Interviewer: Which surface does the binder cover on this target, a Paraclostridium ribosome hibernation-promoting factor of the HPF/YfiA family?

Designer: The antibody Fv lies across the edge of a sheet, a neighbouring helix and a connecting loop. All structures and outcomes here are computed, not measured.

Interviewer: The target is: MNIRVIGKNINPTESINAKIESKMEKLQQYLNVDTDVKVTISAEKEKQTVEVTVLPIKGPIIRAEEGQKDLYSAIDGVYDKLYKQLRKYKTRSKNRKIVIKV

The starting Fv is: VH: QVQLVQSGGEVKKPGASVKVSCKASGYTSTFSGVSWVRQAPGQGLEWMGWILPSNGYTNYEQKFQGRVTMTTDTSTGTAYMELRSLTSDDTAVYYCARGRRFPGSSYNSQPFHVWGQGTTVTVSS VL: DIQLTQSPDSLAVSLGERATINCKSSQSLLSELLEINLLAWYQQKPGQPPKLLIYWASTRASGVPDRFSGSGSGTDFTLTISSLQAEDVAVYYCQQLYTSPYTFGGGTKVDIK

Predicted starting complex, target first:
Amino acid sequence: MNIRVIGKNINPTESINAKIESKMEKLQQYLNVDTDVKVTISAEKEKQTVEVTVLPIKGPIIRAEEGQKDLYSAIDGVYDKLYKQLRKYKTRSKNRKIVIKV
Amino acid sequence: QVQLVQSGGEVKKPGASVKVSCKASGYTSTFSGVSWVRQAPGQGLEWMGWILPSNGYTNYEQKFQGRVTMTTDTSTGTAYMELRSLTSDDTAVYYCARGRRFPGSSYNSQPFHVWGQGTTVTVSS
Amino acid sequence: DIQLTQSPDSLAVSLGERATINCKSSQSLLSELLEINLLAWYQQKPGQPPKLLIYWASTRASGVPDRFSGSGSGTDFTLTISSLQAEDVAVYYCQQLYTSPYTFGGGTKVDIK
Repeated sequence: MNIRVIGKNINPTESINAKIESKMEKLQQYLNVDTDVKVTISAEKEKQTVEVTVLPIKGPIIRAEEGQKDLYSAIDGVYDKLYKQLRKYKTRSKNRKIVIKV
Repeated sequence: QVQLVQSGGEVKKPGASVKVSCKASGYTSTFSGVSWVRQAPGQGLEWMGWILPSNGYTNYEQKFQGRVTMTTDTSTGTAYMELRSLTSDDTAVYYCARGRRFPGSSYNSQPFHVWGQGTTVTVSS
Repeated sequence: DIQLTQSPDSLAVSLGERATINCKSSQSLLSELLEINLLAWYQQKPGQPPKLLIYWASTRASGVPDRFSGSGSGTDFTLTISSLQAEDVAVYYCQQLYTSPYTFGGGTKVDIK
């Protein structure tokens, strides 16, 4: 998977990027190896938002967004939303492993 | 800094197998994929495949599918590449390579920031 | 599979002069979602492993001198050495990271004229 983190009005620190990458790596089992993942983080006044777009080779575009006062909490929330969507997609398959063909 | 240290050179006969090791030294939060790349004498670079240490998923180049097995031992921080049914065309230097974590980084398709020193495999009768 | 064609195969450049290496991809390497080109450049000296110079077509890796720059998008990419130094004598490879198998170009040998 190719992950890009884009900051809007906030610079992604190494610790923020490490947390995002760690969470996205937990989703790898549900995704094709060449899947693109765009992560946008923004800070607007009192709210920090994380938006994630996943473009699998096969299947619908998957998107989730979470806003919290704390960016790390927003990352956890967006992960939970993505995990729920991807797990639901894999559960519909007769194969317990979702294999997105290259 | 992470360093990748590979096992020593080997001389093999046709039909044999070779297993090359690649150990990460120093502190590693490197959960990026381990890629294997080979280079025949006087030739360019050839990507063979990769493995994700975190879950054991592999992706092999088609020409090696069925002849190559990539594994990891997370307790020692070591990756392995085994190539079977060797021919003289398999004479090459074999490299392991990994992406380094950086802003917006991912694993398995990352550029190769860290390379092992290479392992020379010579296949001769 | 994506083929990468490098040109020229070899290049002789006087010290302090500009060296230009081209890499052409058989298909676009631009990720529209990520807005990046999934192409890297490596330097390899004899008896050494390759060294990463450029990733995402134009981003210099840490510790790479400013004289190295990458440009291009889609299918056409260029590595430029703005003022060739003696230590830049090497073979240079492009690599696509768009889709597996992650193929390399054939290489370009750079020598001092």

Designer: Numbering is sequential along each chain. Binder residues are marked VH or VL, and unmarked ones belong to the target. Each trial is compared with the parent sequence, the best design so far.

Interviewer: The first trial pairs VH G104V and S105V in CDR-H3. The glycine grazes Arg4, Val5 and Asn17, the serine Ile3 and Glu21. Is complex formation predicted to be favoured or disfavoured?

Designer: Disfavoured. VH Val105 makes a backbone hydrogen bond with Ile3, but contacts elsewhere with Gln28, Glu21 and Arg4 are lost. Branched side chains may restrict this loop.

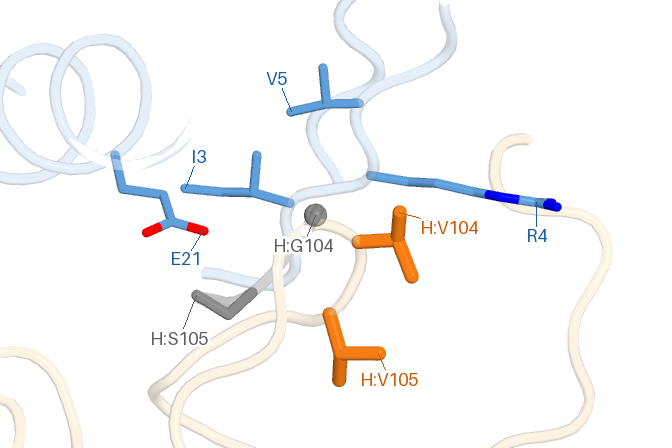
VH G104V and S105V near Ile3, Arg4, Val5 and Glu21, with old side chains gray, new ones orange and target residues blue. Dashes in these pictures mark polar contacts in a single prediction; the discussion ignores those that don't recur across predictions.

Interviewer: VH F31A removes a CDR-H1 ring that skims Glu25. How would you classify its predicted effect on affinity?

Designer: Neutral, so the parent sequence stays. Alanine also skims Glu25, and the binder resettles with VH Gln110 hydrogen-bonding to Asn2. The ring seems dispensable.

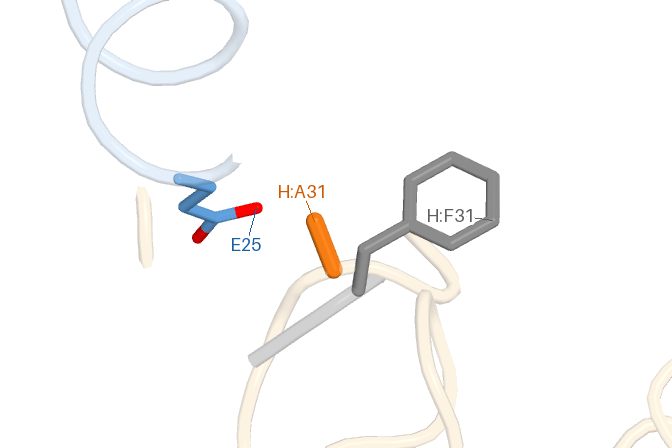
VH F31A beside Glu25.

Interviewer: VH N108D replaces an asparagine that rests on Met1 and hydrogen-bonds to its backbone. In which direction does it push predicted binding?

Designer: Downward. Aspartate only brushes Met1 and Asn2. Its side chain cannot donate a hydrogen bond, which may explain the lost grip.

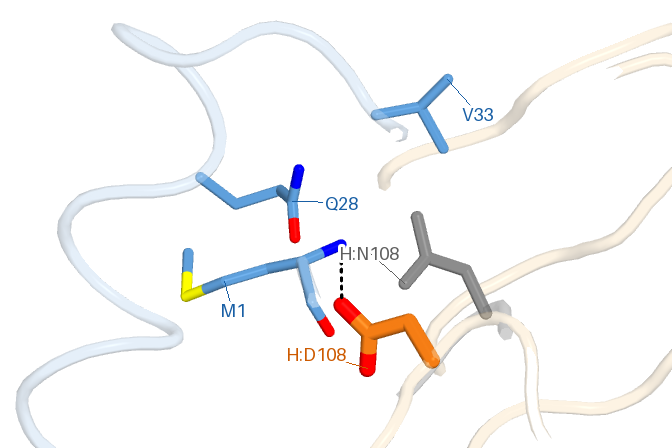
VH N108D with Met1, Gln28 and Val33.

Interviewer: Take VH G104W with VL L33S and I36Y. The glycine is barely engaged, but in CDR-L1 the leucine covers Asp36, Lys38, Thr53 and Leu55, and the isoleucine meets Arg4. Does the prediction favour the complex?

Designer: It strongly disfavours it, and no reliable arrangement emerges. Added bulk or lost hydrophobic cover could be responsible.

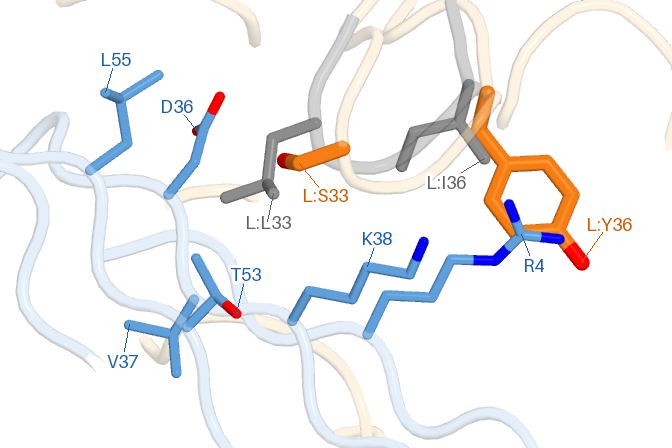
VL L33S and I36Y, overlaid on the parent pose, with Arg4, Asp36, Lys38, Thr53 and Leu55.

Interviewer: VL L33F changes that same leucine, alongside VL L38D and T99V, where the old residues touch Asn2 and hydrogen-bond to Asp34, respectively. What is the predicted affinity class?

Designer: Affinity-reducing. VL Phe33 keeps the sheet contacts and adds Val37 and a backbone hydrogen bond to Lys38. However, VL Asp38 leaves Asn2, and VL Val99 touches Asp34 without bonding. Those losses may outweigh any gain.

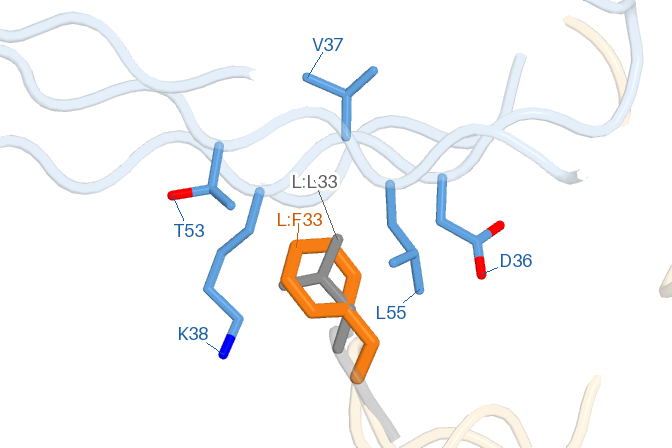
VL L33F with Asp36, Val37, Lys38, Thr53 and Leu55.

Interviewer: Next come VH L52M and VL L34Y. The VH leucine lies against Gln28. The VL leucine sits among Asn2, Arg4, Asp36 and Lys38, its backbone bonded to Arg4. Which way does modelled binding move?

Designer: Sharply downward, with no dependable placement. Tyrosine may be too large for that niche, though methionine could contribute.

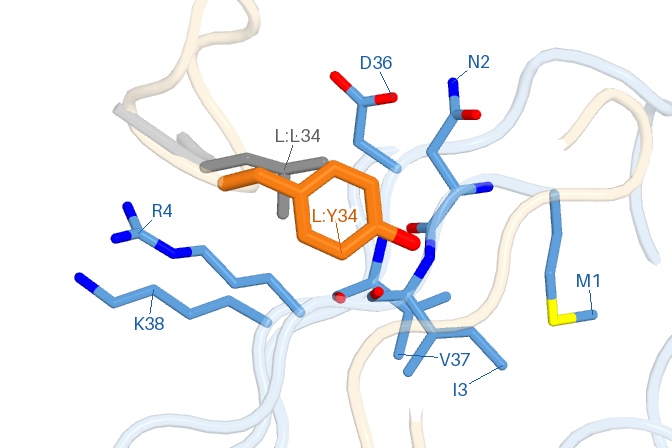
VL L34Y, overlaid on the parent pose, with Asn2, Arg4, Asp36 and Lys38.

Interviewer: VL L34I changes that leucine too, together with VH Y57H, at a ring touching Lys97, and VL T99S, at the threonine bonded to Asp34. Is binding predicted to be favoured?

Designer: Disfavoured. VL Ile34 keeps Arg4 and Lys38 but loses Asn2 and Asp36. VH His57 disengages, and VL Ser99 hardly reaches Asp34. Each thins the interface, so the cost may be shared.

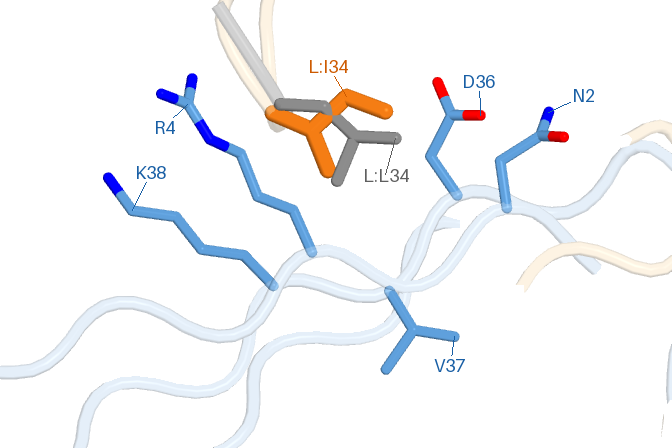
VL L34I with Asn2, Arg4, Asp36 and Lys38.

Interviewer: Consider VH R101H and P103E with VL L34Q, again at that niche. The arginine touches Ala18 and forms a salt bridge with Glu21, while the proline grazes Asn17. How does the prediction classify this variant?

Designer: Strongly affinity-reducing, and the binder's position becomes uncertain. Plausibly, it suffers from losing a salt bridge, adding acid near an acidic helix and making the niche residue polar.

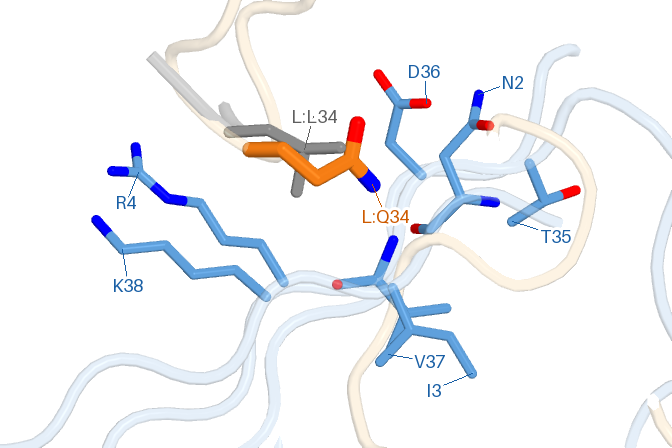
VL L34Q, overlaid on the parent pose, with Asn2, Arg4, Asp36 and Lys38.

Interviewer: VL T99R, in CDR-L3, replaces the threonine bonded to Asp34. Where does predicted binding go?

Designer: Upward, and this becomes the parent sequence. Arginine lies along Asp34 and reaches Ile57. Length probably helps, as neither valine nor serine gets that far. Its charge may suit Asp34, although no salt bridge appears.

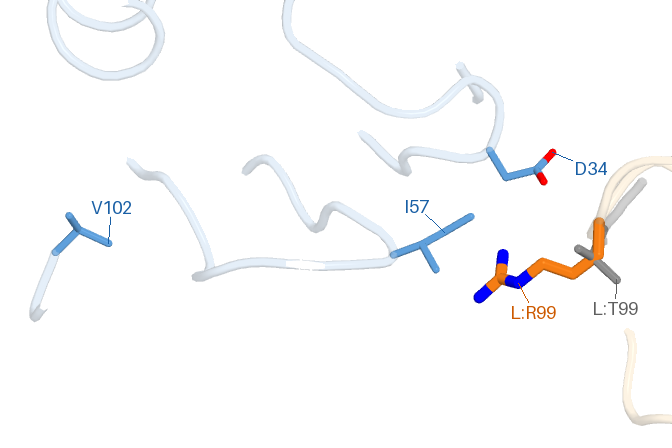
VL T99R with Asp34, Ile57 and Val102.

Interviewer: VH G33Y and P111R change residues with no lasting target contact, while VL Y102I replaces a tyrosine hydrogen-bonded to Asp34. Is the modelled complex favoured or disfavoured?

Designer: Favoured, and all three carry forward. The binder repositions, with VH Tyr33 lying against Glu25 and hydrogen-bonding to Gln28. VH Arg111 brushes Met1 and Asn2, and VL Ile102 loses contact. Better cover of the helix is a plausible reason, but no change is isolated.

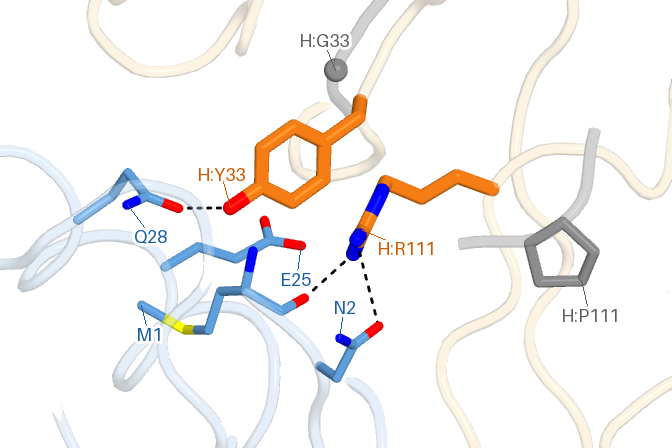
VH G33Y and P111R with Met1, Asn2, Glu25 and Gln28.

Interviewer: VH R111D changes that lightly engaged arginine. With it come VL S31D, at a serine bonded to Asp36, and VL L33I, at the leucine on the sheet. What class is predicted?

Designer: Strongly affinity-reducing, without a trustworthy complex. Repulsion between VL Asp31 and Asp36 is a reasonable suspect, though the other changes may matter.

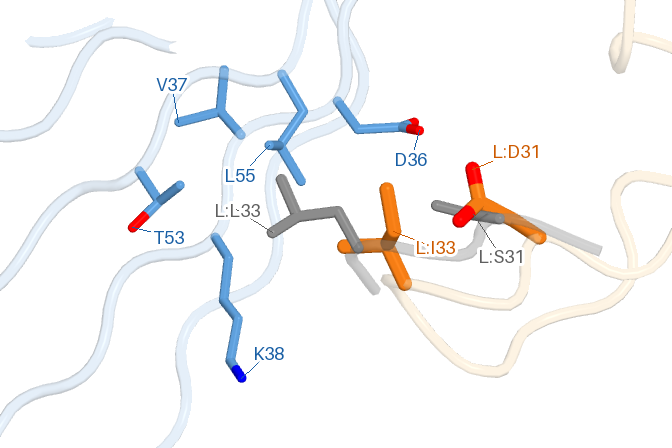
VL L33I and S31D with Asp36, Val37, Lys38, Thr53 and Leu55.

Interviewer: VH Y107L replaces a tyrosine that now touches Val5, Asn17 and Glu21, bonding to Glu21 and, backbone to backbone, to Val5. Which way is binding expected to go?

Designer: It stays about level, so tyrosine remains. Leucine keeps only Glu21, through packing and a backbone hydrogen bond. New contacts from VH Tyr33 to Met1 and VH Asn108 to Ile3 may compensate.

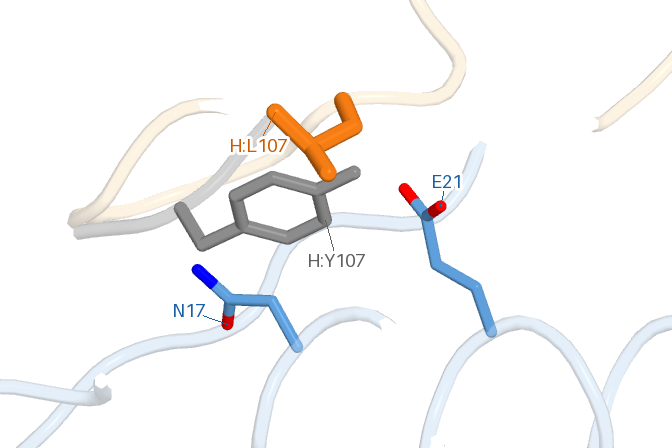
VH Y107L with Asn17 and Glu21, the parent overlaid on the variant's pose.

Interviewer: VL L38M swaps the leucine resting on Asn2. Does the prediction favour complex formation?

Designer: It is essentially unaffected, and leucine stays. Methionine also rests on Asn2, suggesting either greasy side chain serves. Elsewhere, gains at Met1 and Arg4 accompany losses on the helix.

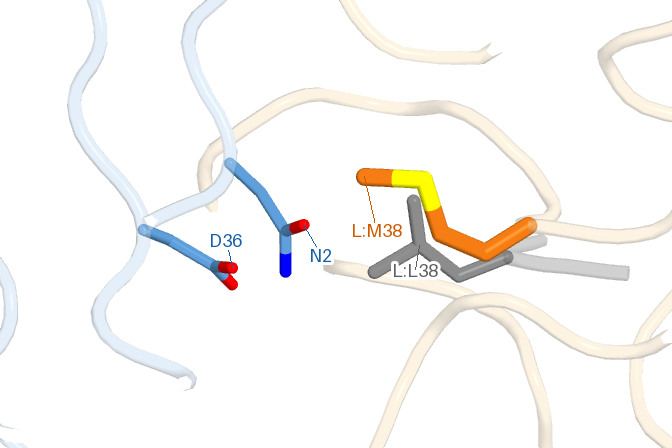
VL L38M with Asn2 and Asp36.

Interviewer: VL L34A shortens the leucine among Asn2, Asp36 and Lys38, and VL S100D replaces a serine hydrogen-bonded to Asp34. How would you classify the predicted effect?

Designer: Strongly affinity-reducing, with no credible docking. Alanine probably leaves a gap, and aspartate would face a like charge. Either could dominate.

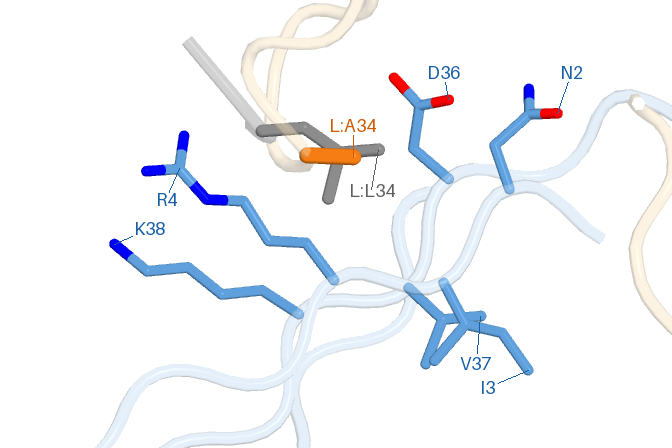
VL L34A with Asn2, Arg4, Asp36 and Lys38.

Interviewer: VH Y33T replaces the tyrosine on Glu25 and Gln28, while VL R99T reverts the arginine on Asp34 and Ile57. In which direction does predicted binding move?

Designer: Steeply downward. The binder moves, leaving VH Thr33 only grazing Val33, and other VH contacts with Glu25 and Gln28 disappear. VL Thr99 bonds to Asp34 again but misses Ile57. Reach may matter at both positions.

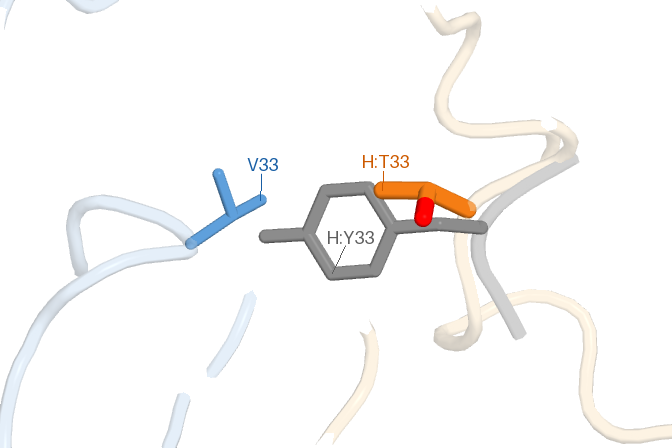
VH Y33T with Val33, the parent overlaid on the variant's pose.

Interviewer: VH S32N changes a serine skimming Glu25, and VL L33D the leucine spanning Asp36, Val37, Lys38, Thr53 and Leu55. Is the complex predicted to be favoured?

Designer: Heavily disfavoured, and it cannot be placed with confidence. A carboxylate beside Asp36 and Leu55 looks the likelier cause, though it isn't tested alone.

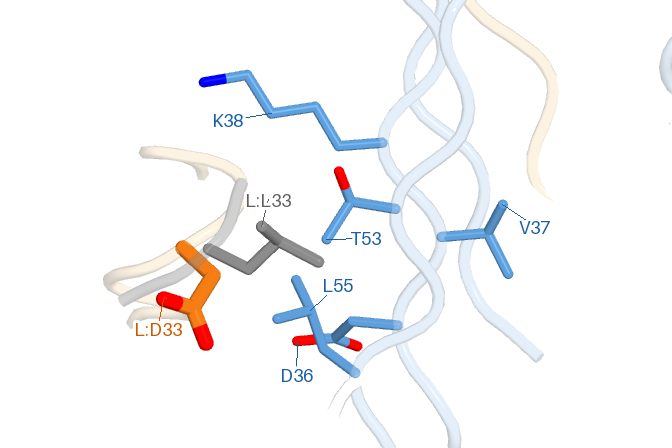
VL L33D with Asp36, Val37, Lys38, Thr53 and Leu55.

Interviewer: VH N108K changes an asparagine that now only brushes Ile3, and VL S100H the serine bonded to Asp34. What is the predicted affinity class?

Designer: Affinity-enhancing, and both are kept. VL His100 preserves the Asp34 hydrogen bonds and adds contact with Val33, while VL Trp56 meets Ile3. This extra cover may help. VH Lys108 sits near the like-charged Arg4, so its contacts offer no explanation for the gain.

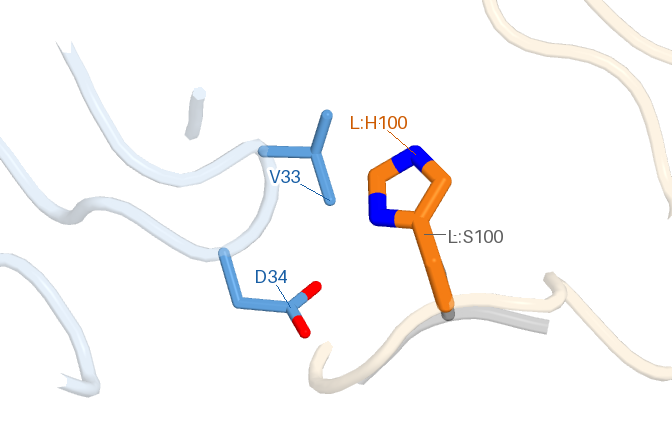
VL S100H with Val33 and Asp34.

Interviewer: Which design comes out best overall?

Designer: That one, carrying VH G33Y, N108K and P111R with VL T99R, S100H and Y102I. It is predicted to bind far better than the start, with a confidently modelled interface.

Its sequence is: VH: QVQLVQSGGEVKKPGASVKVSCKASGYTSTFSYVSWVRQAPGQGLEWMGWILPSNGYTNYEQKFQGRVTMTTDTSTGTAYMELRSLTSDDTAVYYCARGRRFPGSSYKSQRFHVWGQGTTVTVSS VL: DIQLTQSPDSLAVSLGERATINCKSSQSLLSELLEINLLAWYQQKPGQPPKLLIYWASTRASGVPDRFSGSGSGTDFTLTISSLQAEDVAVYYCQQLYRHPITFGGGTKVDIK

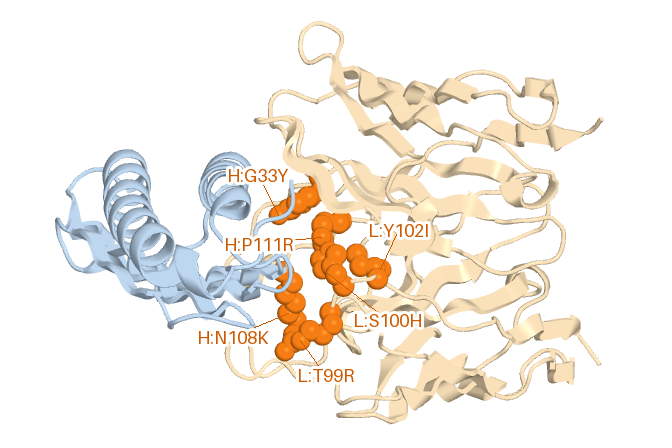
The final complex, with the target pale blue, the binder pale orange and side chains differing from the start as orange spheres.

Interviewer: So what does this target want from a binder?

Designer: On the sheet, the predictions favour leucines at VL 33 and 34. Every variant changing either fares worse, although always with other changes present. VL Ser31 supplies a hydrogen bond to Asp36, and VL 38 accepts leucine or methionine against Asn2.

Around Asp34, they favour a long arginine at VL 99 reaching Ile57, and a hydrogen-bonding residue at VL 100, where histidine also covers Val33. On the helix, the preferred design has VH Tyr33 against Glu25 and Gln28, with VH Arg101 forming salt bridges to Glu21 and Glu25. CDR-H3 follows the target's first strand through backbone hydrogen bonds, apparently best with small residues at VH 104 and 105.

The predictions argue against bulking up that loop tip, shortening VH Tyr33 and VL Arg99, or adding acidic residues, especially near Asp34, Asp36 and the helix glutamates.